# Designing a minibinder for a DUF306 domain-containing protein

The target is a DUF306 domain-containing protein from Arenimonas sp. SCN 70-307.

Target sequence: MEPEAAESADGNAGAGAADAPAWQGVTWQIIEAGGAAVPEGSPASIEFNIEGQVTGNSGCNRFTGGYVAEGDGLTFQPIAGTRMMCPPEAMAVETAVFAVLQGQARVSVDADGRLVVEGAGGTLVAVPAN

Starting binder sequence: SYIREFQDELLYIYAKYIKDPYRVLREVRRAMRRFERETGVRARLRRRGTYYYVYLRDERGYWYVVFDFNLPRSWLENQ

Co-folded model of the target and the binder:
Amino acid sequence: MEPEAAESADGNAGAGAADAPAWQGVTWQIIEAGGAAVPEGSPASIEFNIEGQVTGNSGCNRFTGGYVAEGDGLTFQPIAGTRMMCPPEAMAVETAVFAVLQGQARVSVDADGRLVVEGAGGTLVAVPAN
Amino acid sequence: SYIREFQDELLYIYAKYIKDPYRVLREVRRAMRRFERETGVRARLRRRGTYYYVYLRDERGYWYVVFDFNLPRSWLENQ
Repeated sequence: MEPEAAESADGNAGAGAADAPAWQGVTWQIIEAGGAAVPEGSPASIEFNIEGQVTGNSGCNRFTGGYVAEGDGLTFQPIAGTRMMCPPEAMAVETAVFAVLQGQARVSVDADGRLVVEGAGGTLVAVPAN
Repeated sequence: SYIREFQDELLYIYAKYIKDPYRVLREVRRAMRRFERETGVRARLRRRGTYYYVYLRDERGYWYVVFDFNLPRSWLENQ
């Protein structure tokens, strides 16, 4: 039996549940990628689950992949995703999002409660989708 | 839609089984065969380098991609 994993804050990425990173287990609405604002109403989203999976919507296509976290450092692993065509503005968001989700990055939650992921391909900023 | 549900299943398979890349391929192929049986829509898997593409055939007979995934060579060599 392989049911979906629990979405609780029972992380095993850190030393215990009390040490789970604030960004883990939260669905984030992406509001900026590659220095450009993401339009309101965009489906762009991202979540880092306790099983080491990063999932979300690029602004156009849904995706899933792996990540490894060490402190505030992230290493992104290969991604799988749907493939459909969207209007050019949504495709531009997708390009910017995927550029951030490659290789090495640093992750934090700022004083305003925003997720910030800073990668070699750019920066992504998000707010809790709740 | 049945295509959206199929894409969701493929996302789940990849996420669930990526630590066993040959199982990803097996489960993707099984999902494609089930989709064909249930819908009558033809599906095809193609590899280009380390990338795999899942195609569906439309009513006009044209193939279009609905999903892709990467299985890096190093992952497959260690299996």

All structures and binding effects here are model predictions, so experiments might show something different.

## The binder's third strand

Y12R/V65I is predicted to be binding-neutral. Position 12, in the binder's first helix, makes no lasting target contact as either tyrosine or arginine. On the third strand, I65 rests against target R83 as valine did, an unsurprising result for two similar branched side chains. Binder A15 loses touch with target T64 at no evident cost. The starting design remains the baseline.

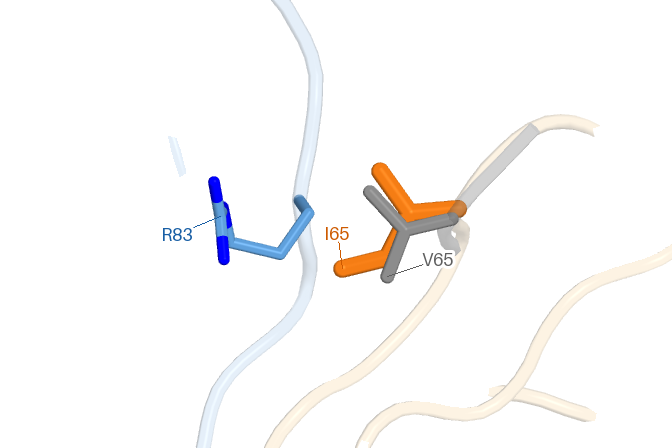
V65I beside target R83, with the old side chain in gray, the new one in orange and the target in blue, as in all the close-ups. The close-ups each come from a single predicted structure, whose polar contacts are dashed; some don't hold up in repeat predictions, and the text doesn't count them.

V65L/F67S, within the same strand, strongly disfavors binding in the model. L65 still reaches target R83, but position 67 changes character. The phenylalanine ring covered target A80, G81 and T82, whereas serine offers only a hydrogen bond to the G81 backbone. Glycine leaves an exposed surface that a flat ring can cover, so losing the ring is the likelier cause. The baseline stays.

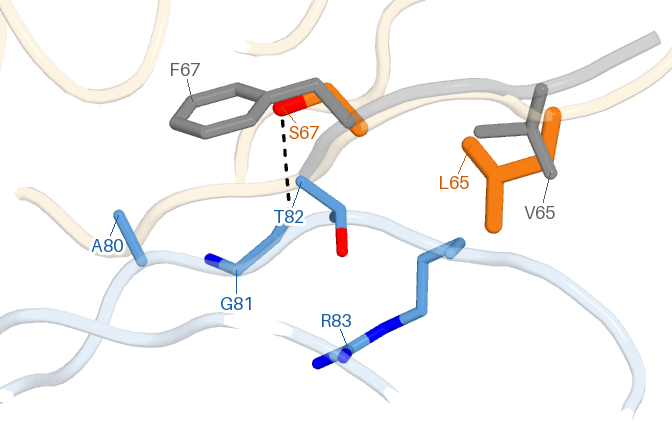
F67S and V65L with target A80, G81, T82 and R83.

For V65Y/F67D, the predicted effect is very unfavorable, and the baseline is kept. The model cannot place this binder reliably, so there are no new contacts to read. Burying a charged aspartate where F67 covered target A80 through T82 would plausibly be costly, though the bulky tyrosine in place of V65, beside target R83, may also contribute.

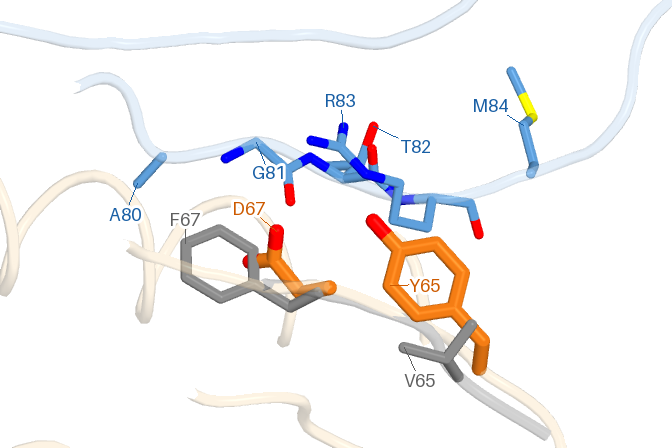
F67D and V65Y laid onto the earlier design's pose, with target A80, G81, T82, R83 and M84.

## Helix and strand on the target's sheet

The L11F/Y14F change seems to hurt predicted binding badly, and is set aside. Both residues lie in the binder's first helix. F11 meets target R62, F63 and T64 just as leucine did, while F14 keeps T64 and A80 but loses I79. These small differences do not explain so large a drop. The ring may be too bulky at 11, or the hydroxyl may matter at 14.

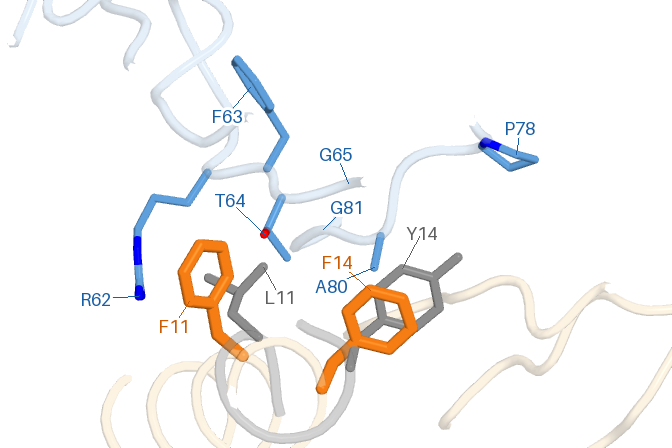
L11F and Y14F with target R62, F63, T64, G65, P78, A80 and G81.

Against the target, the V66D/F67E variant is predicted to perform worse than the baseline, which stands. The binder shifts: E67 has no stable contact, and D66 lies against target M84. Originally, binder V66 and D68 formed backbone hydrogen bonds with target R83 and G81, respectively. Now D68 pairs with R83 instead, suggesting that the strand slips out of register when these hydrophobic residues become acidic.

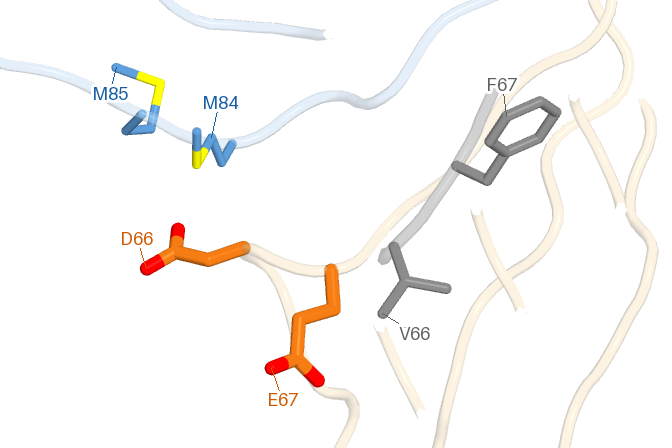
V66D and F67E with target M84 and M85, the old binder laid onto the new pose.

Introduced into the binder, L11Y/F69M gives a predicted affinity that is severely compromised, so neither mutation is kept. No dependable binding arrangement emerges. In the baseline, L11 sits on target R62 through T64, and F69 of the third strand lies against target A80. A second poor result with a ring at 11 hints at limited room, but flexible methionine may also be a poor substitute for F69.

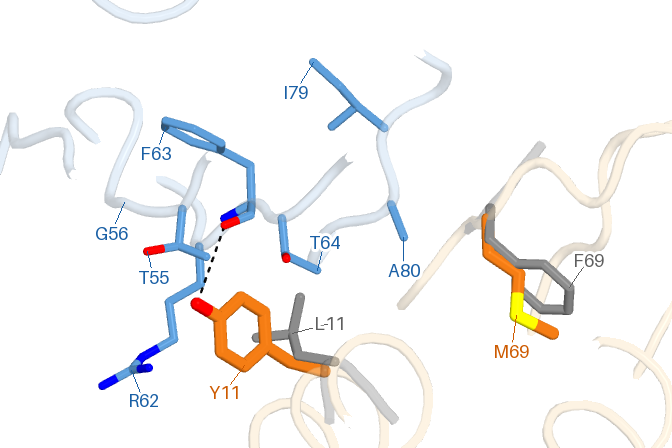
L11Y and F69M with target T55, G56, R62, F63, T64, I79 and A80.

Q7Y/V66E is a large predicted loss for binding, and is discarded. Again the binder's placement is uncertain. In the baseline's first helix, Q7 hydrogen-bonds to target R62 and touches T82, in a space that tyrosine might crowd. V66 bonds to target R83 through its backbone. Glutamate has the same backbone atoms but favors strands less than valine does, so it could weaken that pairing indirectly.

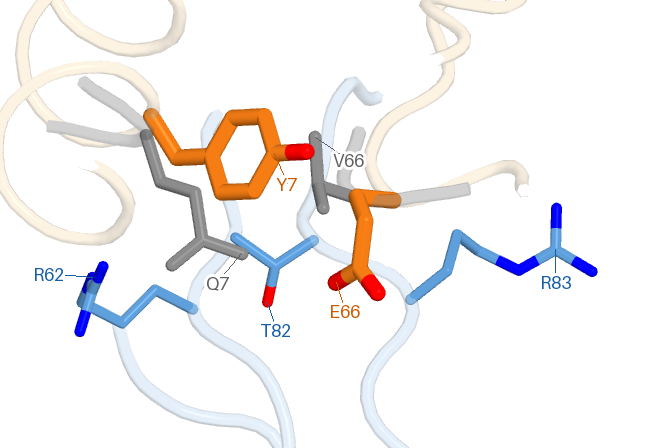
Q7Y and V66E with target R62, T82 and R83.

## The first helix and its surroundings

D8E/K16R, within the binder's first helix, disfavors binding in the model. E8 preserves the salt bridge that D8 made with target R62 and also leans against that arginine. K16 only grazed target Q53, and R16 has no persistent partner. The contacts offer no clear reason for the decline, which shows that conserving charge does not guarantee the same result. The baseline is unchanged.

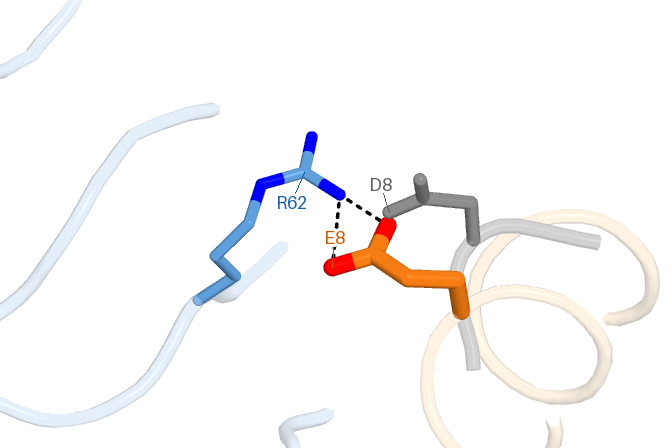
D8E with target R62.

For Y14V/R23K, the computed effect is strongly unfavorable, and the baseline holds. Binder Y14 spanned target T64, I79 and A80, but the short valine reaches only A80. Position 23, in the second helix, has no regular target contact before or after. The lost reach at 14 is therefore the more natural explanation, although it is not tested alone.

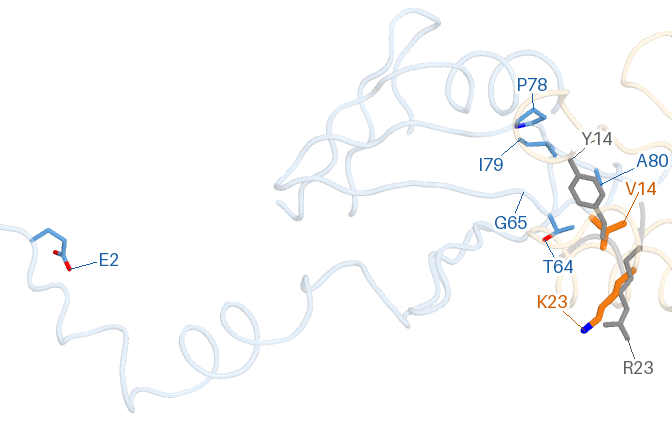
Y14V and R23K with target E2, T64, G65, P78, I79 and A80.

The Y14D/P72I change appears to do great harm to predicted binding, and is dropped. D14 touches target T64 and A80 but loses I79, putting a charge where an aromatic ring lay. In a binder loop, I72 only brushes target P78, on which proline rested. Binder W75 also leaves P78, and F67 leaves A80, so this end of the interface seems to loosen.

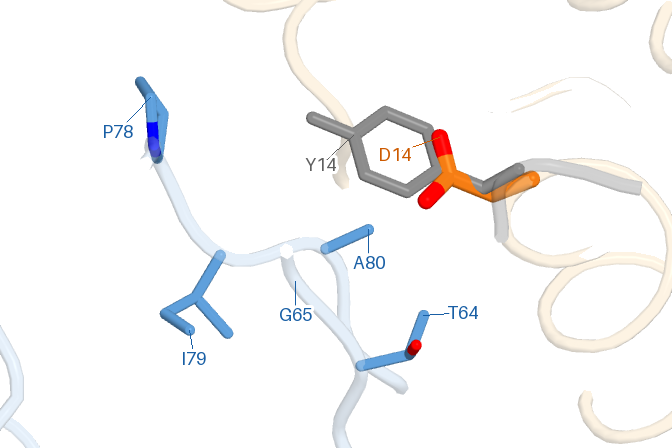
Y14D with target T64, G65, P78, I79 and A80.

## Around target A80 and G81

Against the target, the V66H/F67S variant is predicted to perform far worse than the baseline, and is not adopted. The model finds no convincing way to seat it. Serine removes the ring over target A80 through T82, while histidine replaces the strand-favoring valine that paired with target R83. Every replacement of binder F67 so far has fared poorly, though always alongside another mutation.

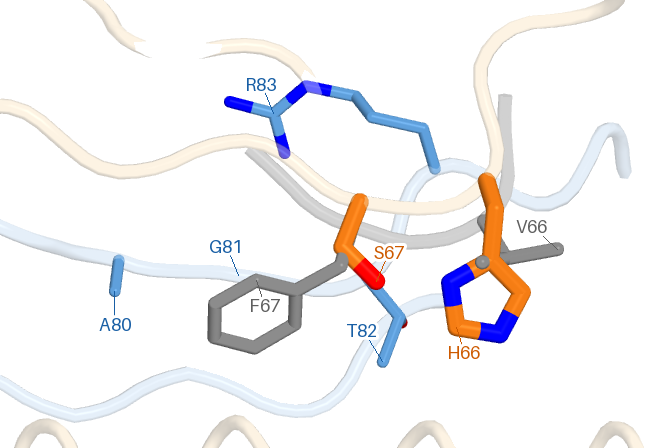
F67S and V66H with target A80, G81, T82 and R83.

Introduced into the binder, Y14R/K16R sharply lowers the expected affinity, leaving the baseline in place. R16 skims target Q53 as lysine did. R14 touches target T64 and A80 but not I79, while binder F67 loses A80 and P72 loses P78. Arginine has ample length, so position 14 may need the particular shape and chemistry of tyrosine.

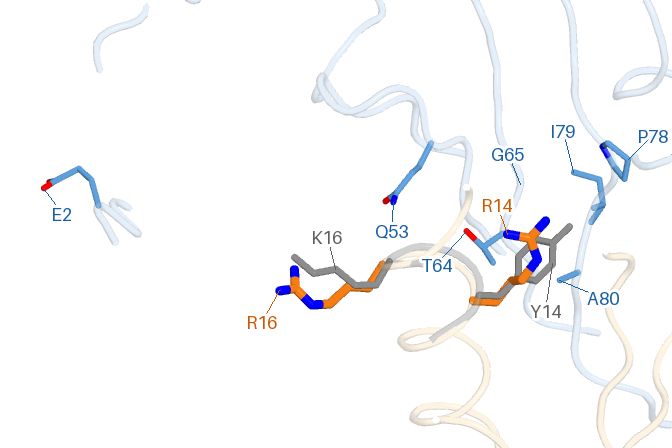
Y14R and K16R with target E2, Q53, T64, G65, P78, I79 and A80.

## Around target R62 and R83

R4Y/D68Q is a predicted gain for binding. In the first helix, Y4 lies against target R62 as arginine did, but without bringing two positive charges together. Q68 keeps the backbone bond to target G81 and the contact with R83, trading a salt bridge for a hydrogen bond. Either mutation could be responsible, and the salt bridge appears dispensable. So does binder Y14's contact with target I79, which disappears here. This variant becomes the baseline.

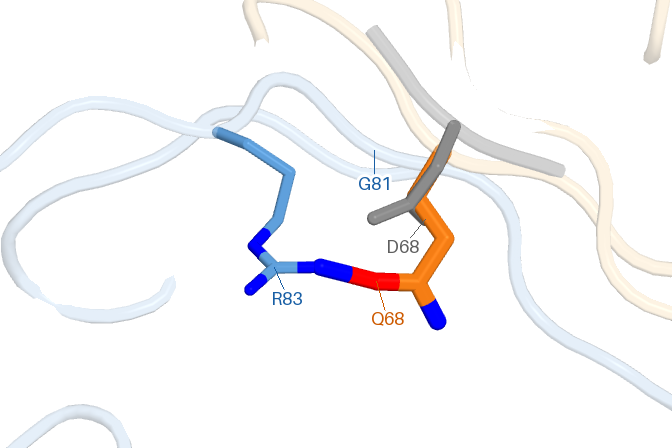
D68Q with target G81 and R83.

Q7T/N70Q, within the binding region, favors binding in the model. T7 retains glutamine's hydrogen bond to target R62 and its contact with T82. Q70, on the third strand, meets target P78 as asparagine did, while binder Y14 loses T64. The shorter threonine may give up less freedom on binding, but the contacts themselves do not account for the gain. Both mutations join the baseline.

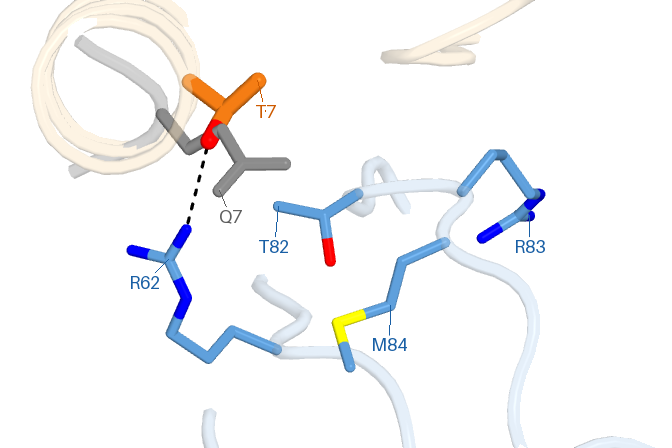
Q7T with target R62, T82, R83 and M84.

## The helix face and the strand's far end

For L11H/Q70E, the predicted effect is highly unfavorable, and the baseline is retained. H11 keeps target R62, F63 and T64 and adds G81, E70 still meets target P78, and binder Y14 gains P78 and I79. More contact is not necessarily better contact. Histidine brings polar atoms into leucine's hydrophobic site and is another ring at 11, though the new charge at 70 could share the blame.

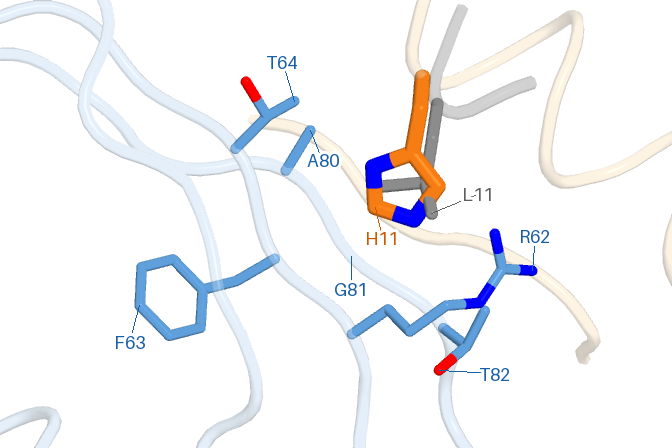
L11H with target R62, F63, T64, A80, G81 and T82.

The A15V/F69Y change looks very damaging to predicted binding, and is not carried forward. In the first helix, A15 took part in a backbone hydrogen bond with target Q53. V15 loses it and instead presses against Q53 and T64, perhaps holding the helix away. Y69 keeps phenylalanine's contact with target A80, but its added hydroxyl may be hard to accommodate.

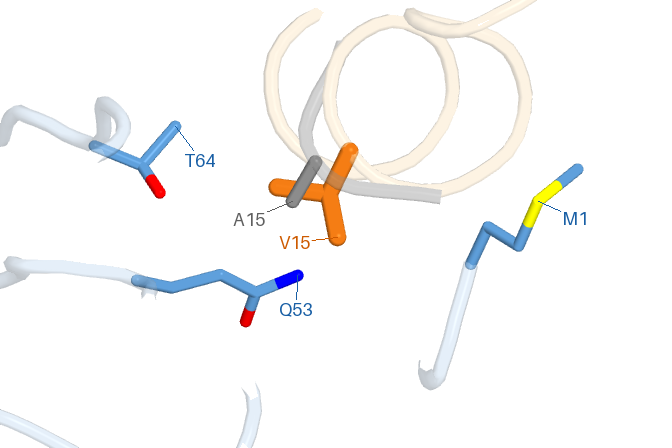
A15V with target M1, Q53 and T64.

Against the target, the I18R/Q68M variant is predicted to perform better than the baseline. In the loop after the first helix, I18 had no consistent target contact. R18 hydrogen-bonds to target Q77 and the G52 backbone and lies across G65, a good use of arginine's long reach and multiple donors.

M68 gives up the hydrogen bond to target R83 but still lies along it and keeps the backbone bond to G81. Binder Q70 gains a backbone bond to target I79, extending the strand pairing, and Y14 regains I79. R18's new contacts are an appealing explanation, but the two mutations are not separated. Both enter the baseline.

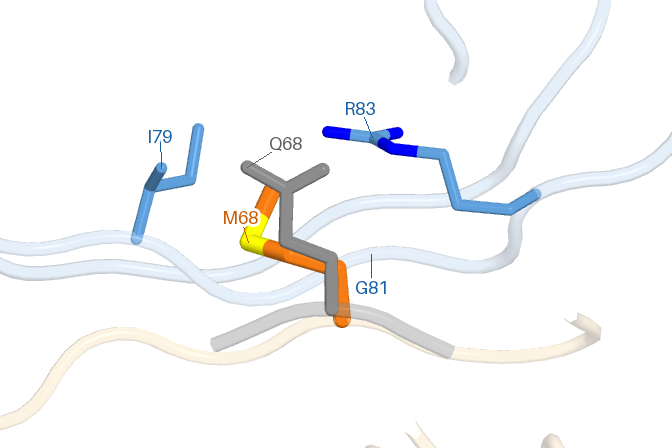
Q68M with target I79, G81 and R83.

## The near ends of helix and strand

Introduced into the binder, I3T/V65P leaves the predicted affinity about the same. Position 3, early in the first helix, has no sustained target contact in either form. P65 only just reaches target R83, against which valine rested. Proline usually disrupts strands, so its tolerance suggests that 65 lies outside the essential pairing. The baseline stays as it is.

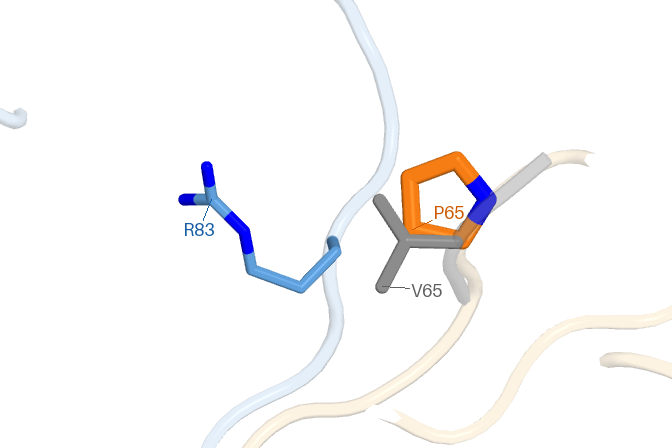
V65P with target R83.

## What the target wants from a binder

The best design carries R4Y/Q7T/I18R/D68M/N70Q. It is predicted to bind far better than the starting design, with a confidently modelled interface.

Final binder sequence: SYIYEFTDELLYIYAKYRKDPYRVLREVRRAMRRFERETGVRARLRRRGTYYYVYLRDERGYWYVVFMFQLPRSWLENQ

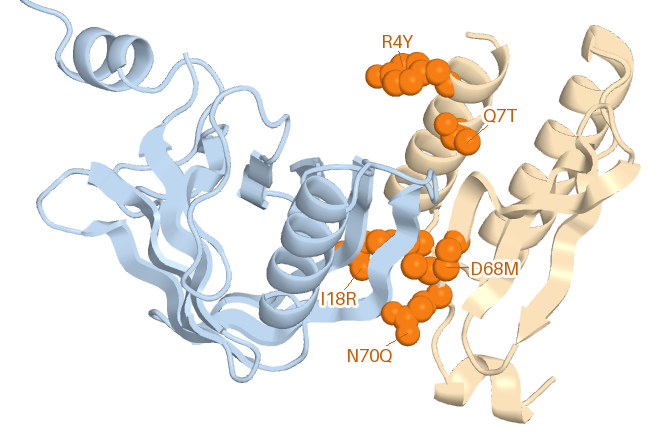
The whole final complex, with the target in pale blue, the binder in pale orange and the side chains that differ from the start as orange spheres.

The predictions favor a binder strand that pairs backbone to backbone with the target: V66 with target R83, M68 with G81, and Q70 with I79. They favor a strand-forming residue at 66 and phenylalanines at 67 and 69 covering the patch around target A80. Position 68 can be uncharged despite the neighboring target R83, and 65 tolerates isoleucine or proline.

On the binder's helix, the favored arrangement surrounds target R62 with aromatic Y4, hydrogen-bonding T7 and acidic D8. Aliphatic L11 covers target R62 through T64, Y14 spans T64 and P78 through A80 while hydrogen-bonding to the P78 backbone, and small A15 sits close to target Q53. Beyond the helix, R18 supplies long-reaching donors for target G52 and Q77.

The predictions argue against rings at binder position 11, replacing Y14, adding bulk at 15, altering F69, and placing polar or charged residues at 66 and 67. Because every variant pairs two mutations, these preferences are inferences, best supported at 11, 14 and 67, where several different replacements point the same way.